A binder for this site on the lipid/polyisoprenoid-binding YceI-like domain-containing protein from Polyangiaceae has to satisfy two kinds of chemistry at once. Exposed leucine, isoleucine and phenylalanine side chains offer greasy surface to cover, but they lie beside helices rich in acidic and basic residues, which are costly to bury without polar partners. The binder here is a nanobody, mutated in successive variants that are each built on, and compared with, the running best. All structures and outcomes are model predictions, and none comes from experiment.

Target sequence: MAELNLDPAASRLTLRTRAAGMLARLAHDLELEAKHLRGHARVEGDTWTAELQIPVESLSVAGTLRGERLDPSALSASDRGEIERRVRDEVLRGTQEVKIQASGRTRTRAEVRIVLQGAETRLSAALDTREGPGGALTVSGSCRLSLRDLKIAEIKGPLGAFKIRDDVEVRFDITLRPTST

Starting nanobody: EVQLVESGGGLVRAGGSLRLSCAASLRGLTLDKYIVGWFRQDPGKEREFVAAIRWSSGLTSYPDSVKGRFTISKDNARNAVYLQMNNLKPEDTAVYYCAVFSPLLDLLNTPVYWGQGTQVTVSS

The predicted pose of the binder on its target:
Amino acid sequence: MAELNLDPAASRLTLRTRAAGMLARLAHDLELEAKHLRGHARVEGDTWTAELQIPVESLSVAGTLRGERLDPSALSASDRGEIERRVRDEVLRGTQEVKIQASGRTRTRAEVRIVLQGAETRLSAALDTREGPGGALTVSGSCRLSLRDLKIAEIKGPLGAFKIRDDVEVRFDITLRPTST
Amino acid sequence: EVQLVESGGGLVRAGGSLRLSCAASLRGLTLDKYIVGWFRQDPGKEREFVAAIRWSSGLTSYPDSVKGRFTISKDNARNAVYLQMNNLKPEDTAVYYCAVFSPLLDLLNTPVYWGQGTQVTVSS
């Protein structure tokens, strides 16, 4: 059995939200980034388990999106701070971290369980797993997360003229390093 | 504080035109971060979107029901928006409201400011 820890400095997780509705083209699409990730993985032959913790206080706005292009300067620091505060206080209401459990019988697919505010969702994600120096593993991929499945209230603008799409794109690039034994 | 004053409503025959104006009186705010738009409402119904312009970019949006007939425009110097309504139909009869609101999500609780409305009546 090999045990590995997530390297926060070499790991990245982002979320992309998209507006929908008649005013969507006038609204902001956003990229959020999770920082200070923690995690641990256990690998035994072809099977593995992993746990990931995302500190809610570390969620930050990376910028606005125009198609796939990130514009990190489109929002003022005040606007970014207000979005971050509302995500913490109103969307995630008192949750201090998001906990994620993953497992697989191969290194190319994960079965993922996310628990938030009493809600649970499960999904499957394809993984691109690569070995690096010193027994390090890098794991990258993407998946789509339903806000409704996590019982997150619909996020909408005035009179419902625009709203956030229910499916949130999650992208990750995680580095795991063997523990000292 | 934001005060919005609509004008230009009235009675017009089907096929006619009207031009609505909305003058914004701003206190400590600029429109640069906002969307300014027009909504309309029949008695007993919810307000419906008619036209909007994002101030900073000039991007506009319209529902299919008015696209090609209605045009929104702005005047930076006067802090005003206009709605040119051509080829009016009886179903365009409503109270028309000007509004200022943020393009950020409702989660930001950015204030929405409404005018008192101006009546448009289209007779057949």

Numbering is sequential along each chain, with no antibody scheme applied, and every mutation is in the binder. At the outset, the binder's CDR1 and CDR2 loops meet the target around R25, L26, H28 and D79. CDR3 reaches target R86, V91 and the loop from I155 to I164, while framework aromatics cover target M22, L23 and L159.

## F101Y and P103W

Two CDR3 mutations, F101Y and P103W, give a variant level with the starting design by the score. Y101 keeps target P158 and trades L23 for F162, while W103 retains target H28 and reaches L75. Binder L105, however, loses target I155. The larger rings seem to redistribute the packing with no net benefit, and neither is kept.

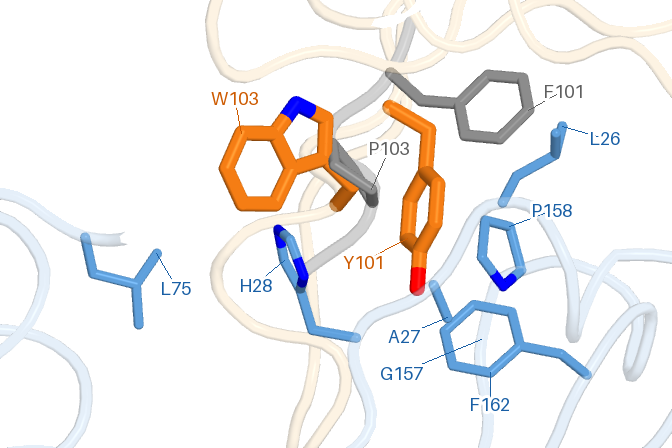
F101Y and P103W near target H28, L75, P158 and F162, with old side chains in gray, new ones in orange and target residues in blue. Here and below, any dashes link polar atoms that lie close in one sampled model; some don't hold up in repeat predictions, and the text doesn't count them.

## L107T

The CDR3 mutation L107T leaves the score essentially unchanged. Leucine packs against target R86, V91 and I155, whereas threonine gives these up to hydrogen-bond with target E90, as binder N109 now also does. The polar gains plausibly offset the lost packing. The starting design remains the running best.

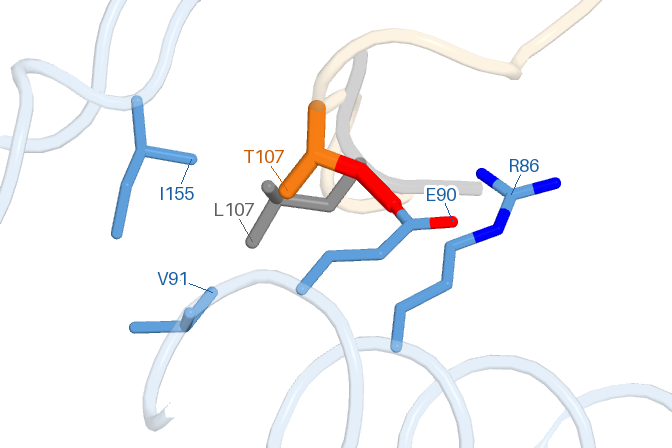
L107T with target R86, E90, V91 and I155.

## L104F

With L104F, also in CDR3, the variant scores about the same as the running best. Phenylalanine preserves the leucine's contacts with target H28 and D79 and extends to L75 and I83. There is evidently room for a ring, but filling it brings no advantage, so leucine stays.

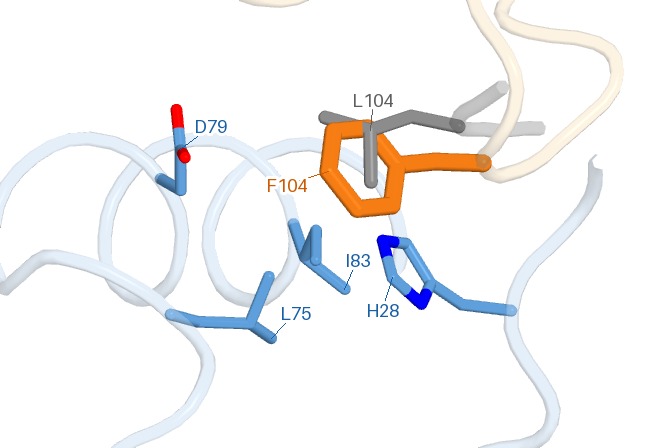
L104F among target H28, L75, D79 and I83.

## D106S and L108K

Combining D106S with L108K in CDR3 makes a variant that is superior by the score. The aspartate merely rests on target G157. Serine packs against target R86, hydrogen-bonds to E90 and pairs its backbone with that of K156. Position 108 goes from grazing target R86 to lying against E90, and binder L104 gains a backbone hydrogen bond to R86.

Removing a negative charge and adding a positive one may let the loop settle beside the glutamate, although neither mutation can be credited alone. Both enter the running best.

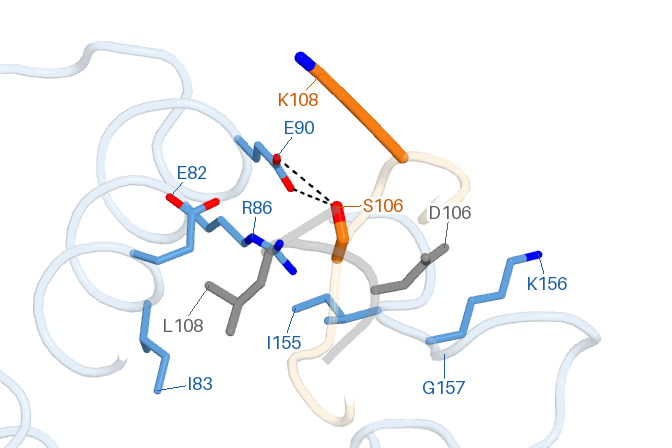
D106S and L108K near target R86, E90, K156 and G157.

## L104F and S106G

The pair L104F and S106G is inferior by the score and is discarded. F104 contacts target H28, L75, D79 and I83, but lacks the leucine's backbone bond to R86. Glycine loses the serine's bonds to target E90 and K156, and binder L105 loses its own backbone bond to R86. Because L104F was neutral earlier, the missing hydroxyl and added flexibility at 106 are the likelier cause, though the phenylalanine may fit this altered loop less well.

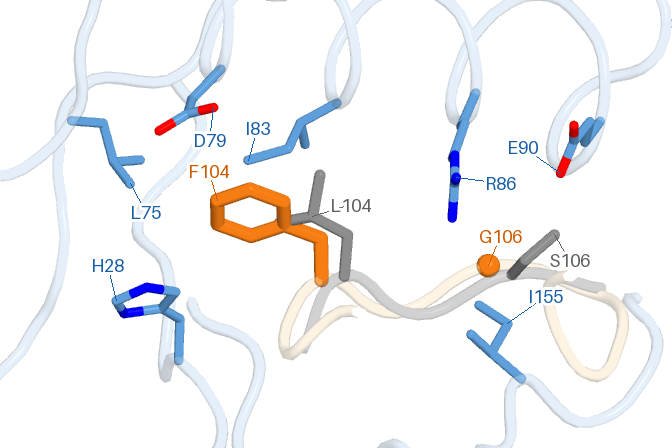
L104F and S106G with target H28, L75, I83, R86 and E90.

## T60E

In CDR2, T60E makes no appreciable difference to the score. Threonine and glutamate both hydrogen-bond to target R25 through their backbone, an interaction that needs no particular side chain. The new carboxylate forms no salt bridge with that arginine, and T60 is retained.

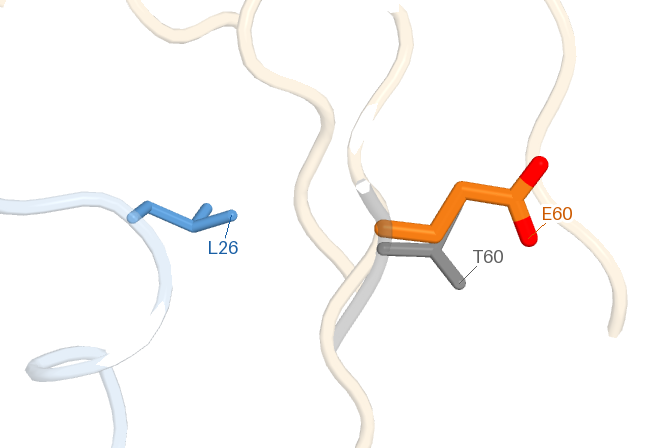
T60E near target L26.

## I35Y and T110W

Introducing I35Y in CDR1 together with T110W in CDR3 yields a variant far inferior by the score. In the running best, I35 packs against target L26 and F162, while T110 only brushes R86 and P158. The variant cannot be placed reliably on the target, so its contacts are unknown. A tyrosine may overcrowd the space around L26, but the tryptophan could also be responsible. Both are dropped.

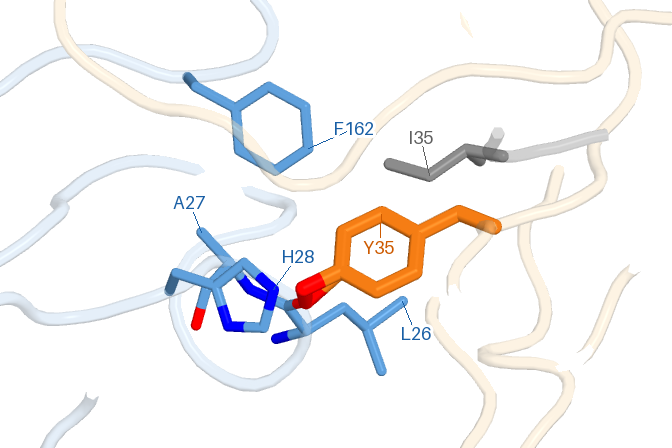
I35Y with target L26, A27, H28 and F162.

## A52S and R54L

By the score, the CDR2 mutations A52S and R54L are together inferior to the running best. Position 52 makes only glancing contact with target L23 and L26 as either residue. R54 packs on target L26 and hydrogen-bonds to both its backbone and H28, whereas leucine hardly reaches L26. Binder L59 picks up some packing on target R25 and L26, but the loss of the arginine's bonds probably outweighs it. The mutations are not tested separately, and neither is kept.

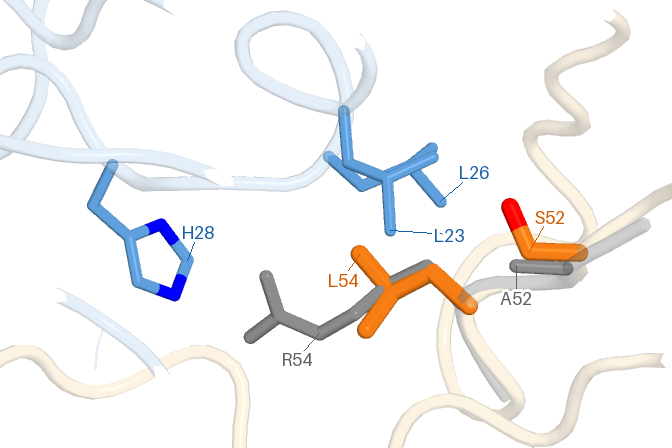
A52S and R54L beside target L23, L26 and H28.

## L59D

The score is practically indifferent to L59D in CDR2. Leucine and aspartate alike sit at the fringe of target R25 and L26. A position this peripheral can presumably keep a charge in solvent, with little gained or lost. The running best stands.

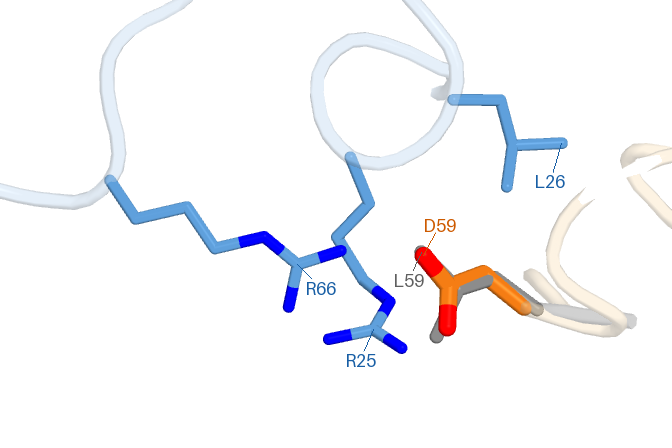
L59D near target R25, L26 and R66.

## L107T and N109D

L107T, now accompanied by N109D, is superior by the score, and the pair is carried forward. T107 keeps the leucine's packing on target V91, A153 and I155 but loses its contacts with E90, including a backbone hydrogen bond. N109 has no persistent partner, and D109 only skims target K156.

These contacts do not explain the gain. Attraction between the aspartate and that lysine is possible, but the earlier neutral result for L107T came from a different loop sequence and does not isolate the cause.

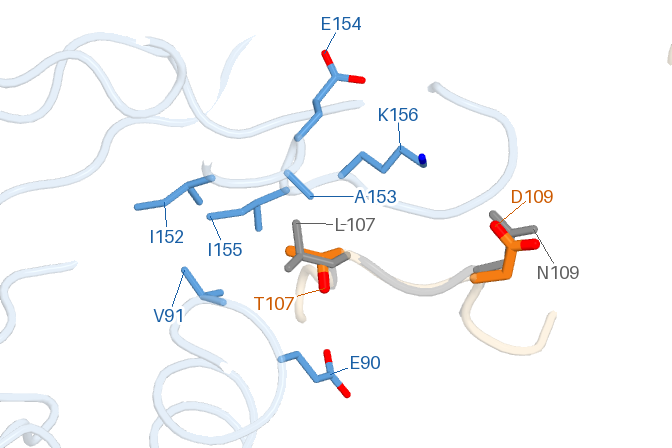
L107T and N109D with target E90, V91, A153, I155 and K156.

## I35E

On its own, I35E in CDR1 is far inferior by the score and is rejected. Isoleucine packs against target L26, while the glutamate variant has no dependable predicted binding mode. Burying a carboxylate against leucine would strip it of water without compensation. Together with the variant containing I35Y, this suggests a need for a nonpolar side chain of moderate size.

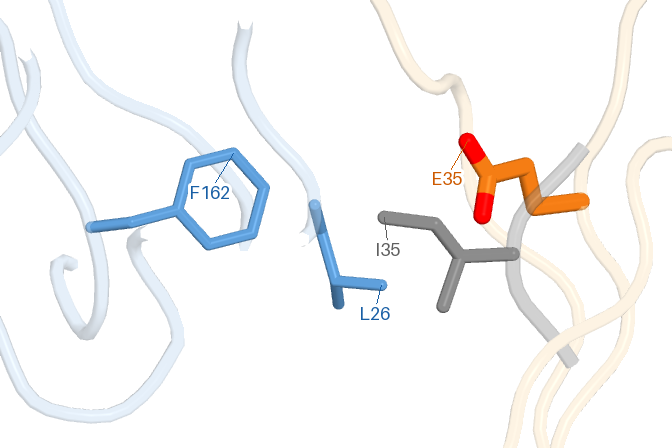
I35E beside target L26 and F162.

## L105P

The single CDR3 mutation L105P proves superior by the score and joins the running best. Proline preserves the backbone hydrogen bond to target R86 and the packing on K156, F162 and I164, exchanging K163 for I155. Elsewhere, binder R54 gains packing on target H28, while binder F101 and L104 lose F162 and D79, respectively. The ring may hold the loop in a suitable shape while still presenting a nonpolar face.

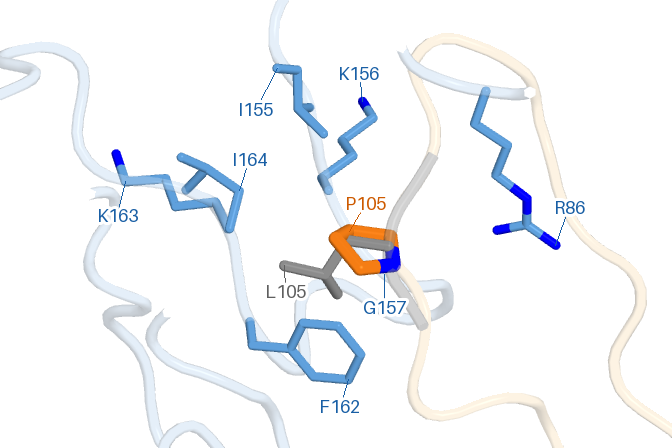
L105P with target R86, I155, K156, F162 and I164.

## T60F and P105F

Placing phenylalanines in CDR2 and CDR3, through T60F and P105F, gives a variant inferior by the score. F60 maintains the backbone bond to target R25. F105 keeps all of the proline's partners and adds target A19, A27 and K163, so broader contact does not ensure a better design. Losing the proline's restraint is a plausible reason, though a cost from F60 cannot be excluded. T60 and P105 remain.

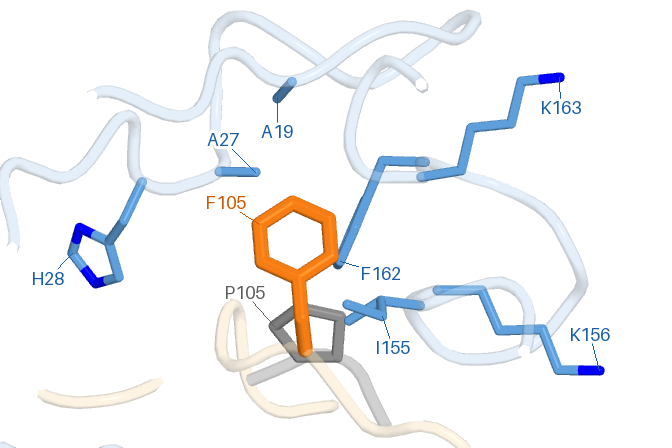
P105F among target A19, A27, I155, F162 and K163.

## L104I and T110D

The CDR3 pair L104I and T110D roughly ties the running best. Isoleucine keeps the leucine's contacts and adds packing on target R86. Position 110, previously just within reach of that arginine, forms a salt bridge with it, but binder P105 loses its backbone bond to the same residue. One interaction with R86 may simply displace another, and the pair is not adopted.

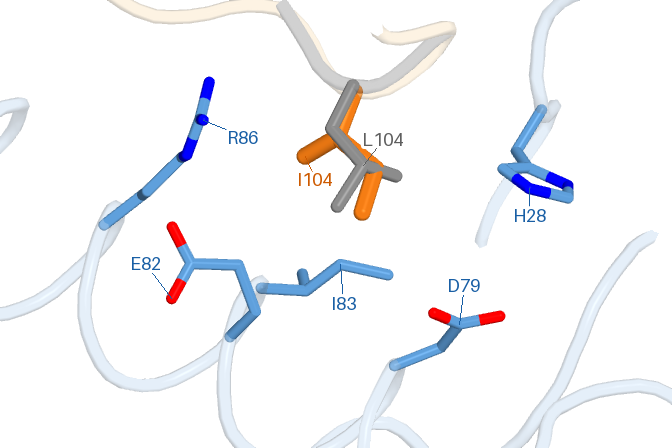
L104I with target E82, I83 and R86.

## K33R

No clear change in score follows from K33R in CDR1. Arginine retains the lysine's hydrogen bond to target S78 and adds a salt bridge to D79, while binder R54 loses its packing on target H28. An exposed ion pair competes with water, which may limit its worth. Lysine stays.

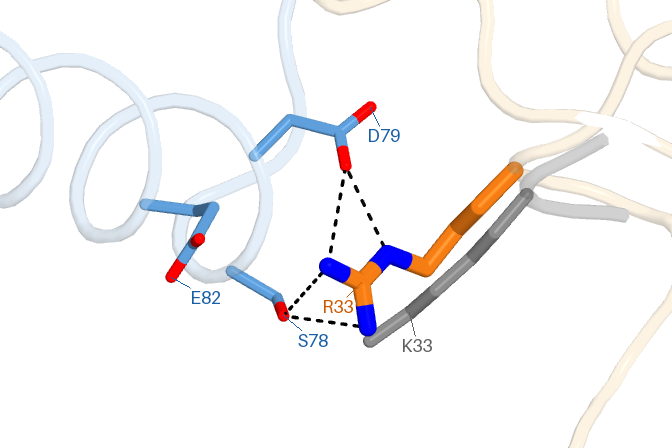
K33R near target S78, D79 and E82.

## L104I

Taken alone, L104I is on a par with the running best by the score. The backbone bond to target R86 and the packing on I83 persist, while side-chain contact shifts from E82 to R86. The two isomers appear to serve equally well, and leucine is retained.

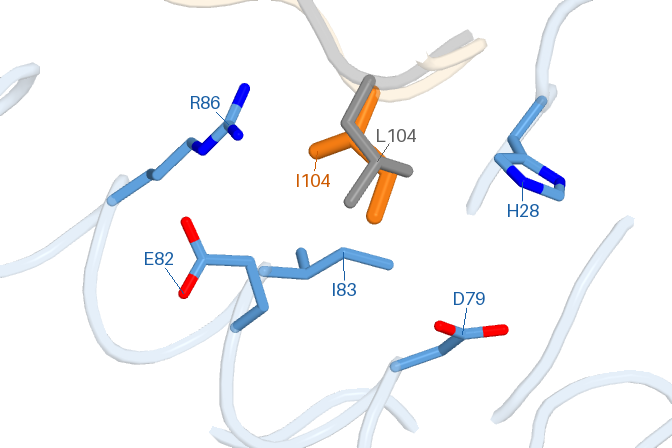
L104I with target D79, E82, I83 and R86.

## L59I

L59I in CDR2 scores much like the running best. Isoleucine packs against target L26, which leucine only approaches, and binder R54 loses its packing on target H28. As with aspartate, the side chain at this edge position seems to matter little, and the mutation is not kept.

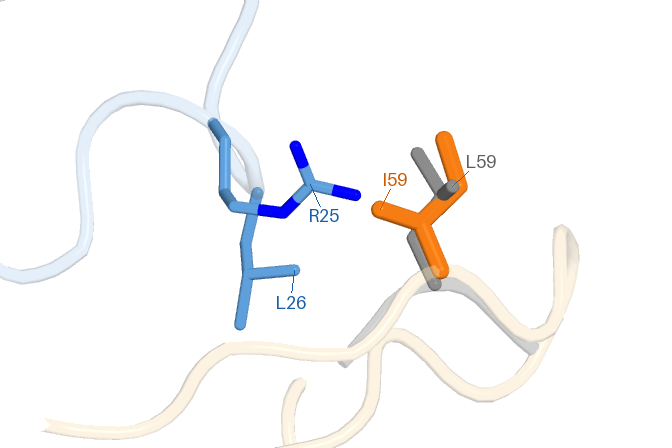
L59I beside target R25 and L26.

## What the predictions favor

The overall best design carries L105P, D106S, L107T, L108K and N109D, all in CDR3. It is far superior to the start by the score, and its interface is predicted with confidence.

Final nanobody: EVQLVESGGGLVRAGGSLRLSCAASLRGLTLDKYIVGWFRQDPGKEREFVAAIRWSSGLTSYPDSVKGRFTISKDNARNAVYLQMNNLKPEDTAVYYCAVFSPLPSTKDTPVYWGQGTQVTVSS

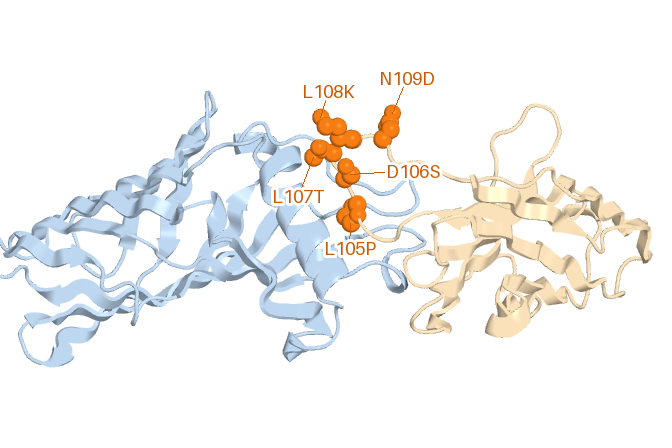
The final complex, with the target in pale blue, the binder in pale orange and side chains that differ from the start as orange spheres.

The predictions favor a CDR3 of compact residues lying between the target's R86–V91 helix and its I155–I164 loop. Binder position 104 takes leucine or isoleucine against target I83, and 105 favors proline against I155, F162 and I164. Both offer backbone hydrogen bonds to target R86. A small hydroxyl side chain at binder 106 suits target E90, and threonine at 107 suffices to cover V91, A153 and I155. K108 and D109 belong to favored pairs, but their individual contributions are unresolved.

Around target L26 and H28, the preferred binder keeps an aliphatic residue at 35 and, probably, the hydrogen-bonding arginine at 54. Its F39, F49 and W114 cover target M22, L23 and L159 but were never varied. Binder positions 33, 59 and 60 accept some substitutions without benefit.

The clearest thing to avoid is an acidic residue at binder 35. Paired mutations also caution against large aromatics at 35, 105 or 110, glycine at 106 and leucine at 54. Neither extra aromatic bulk nor an added salt bridge improves any of these designs in the predictions.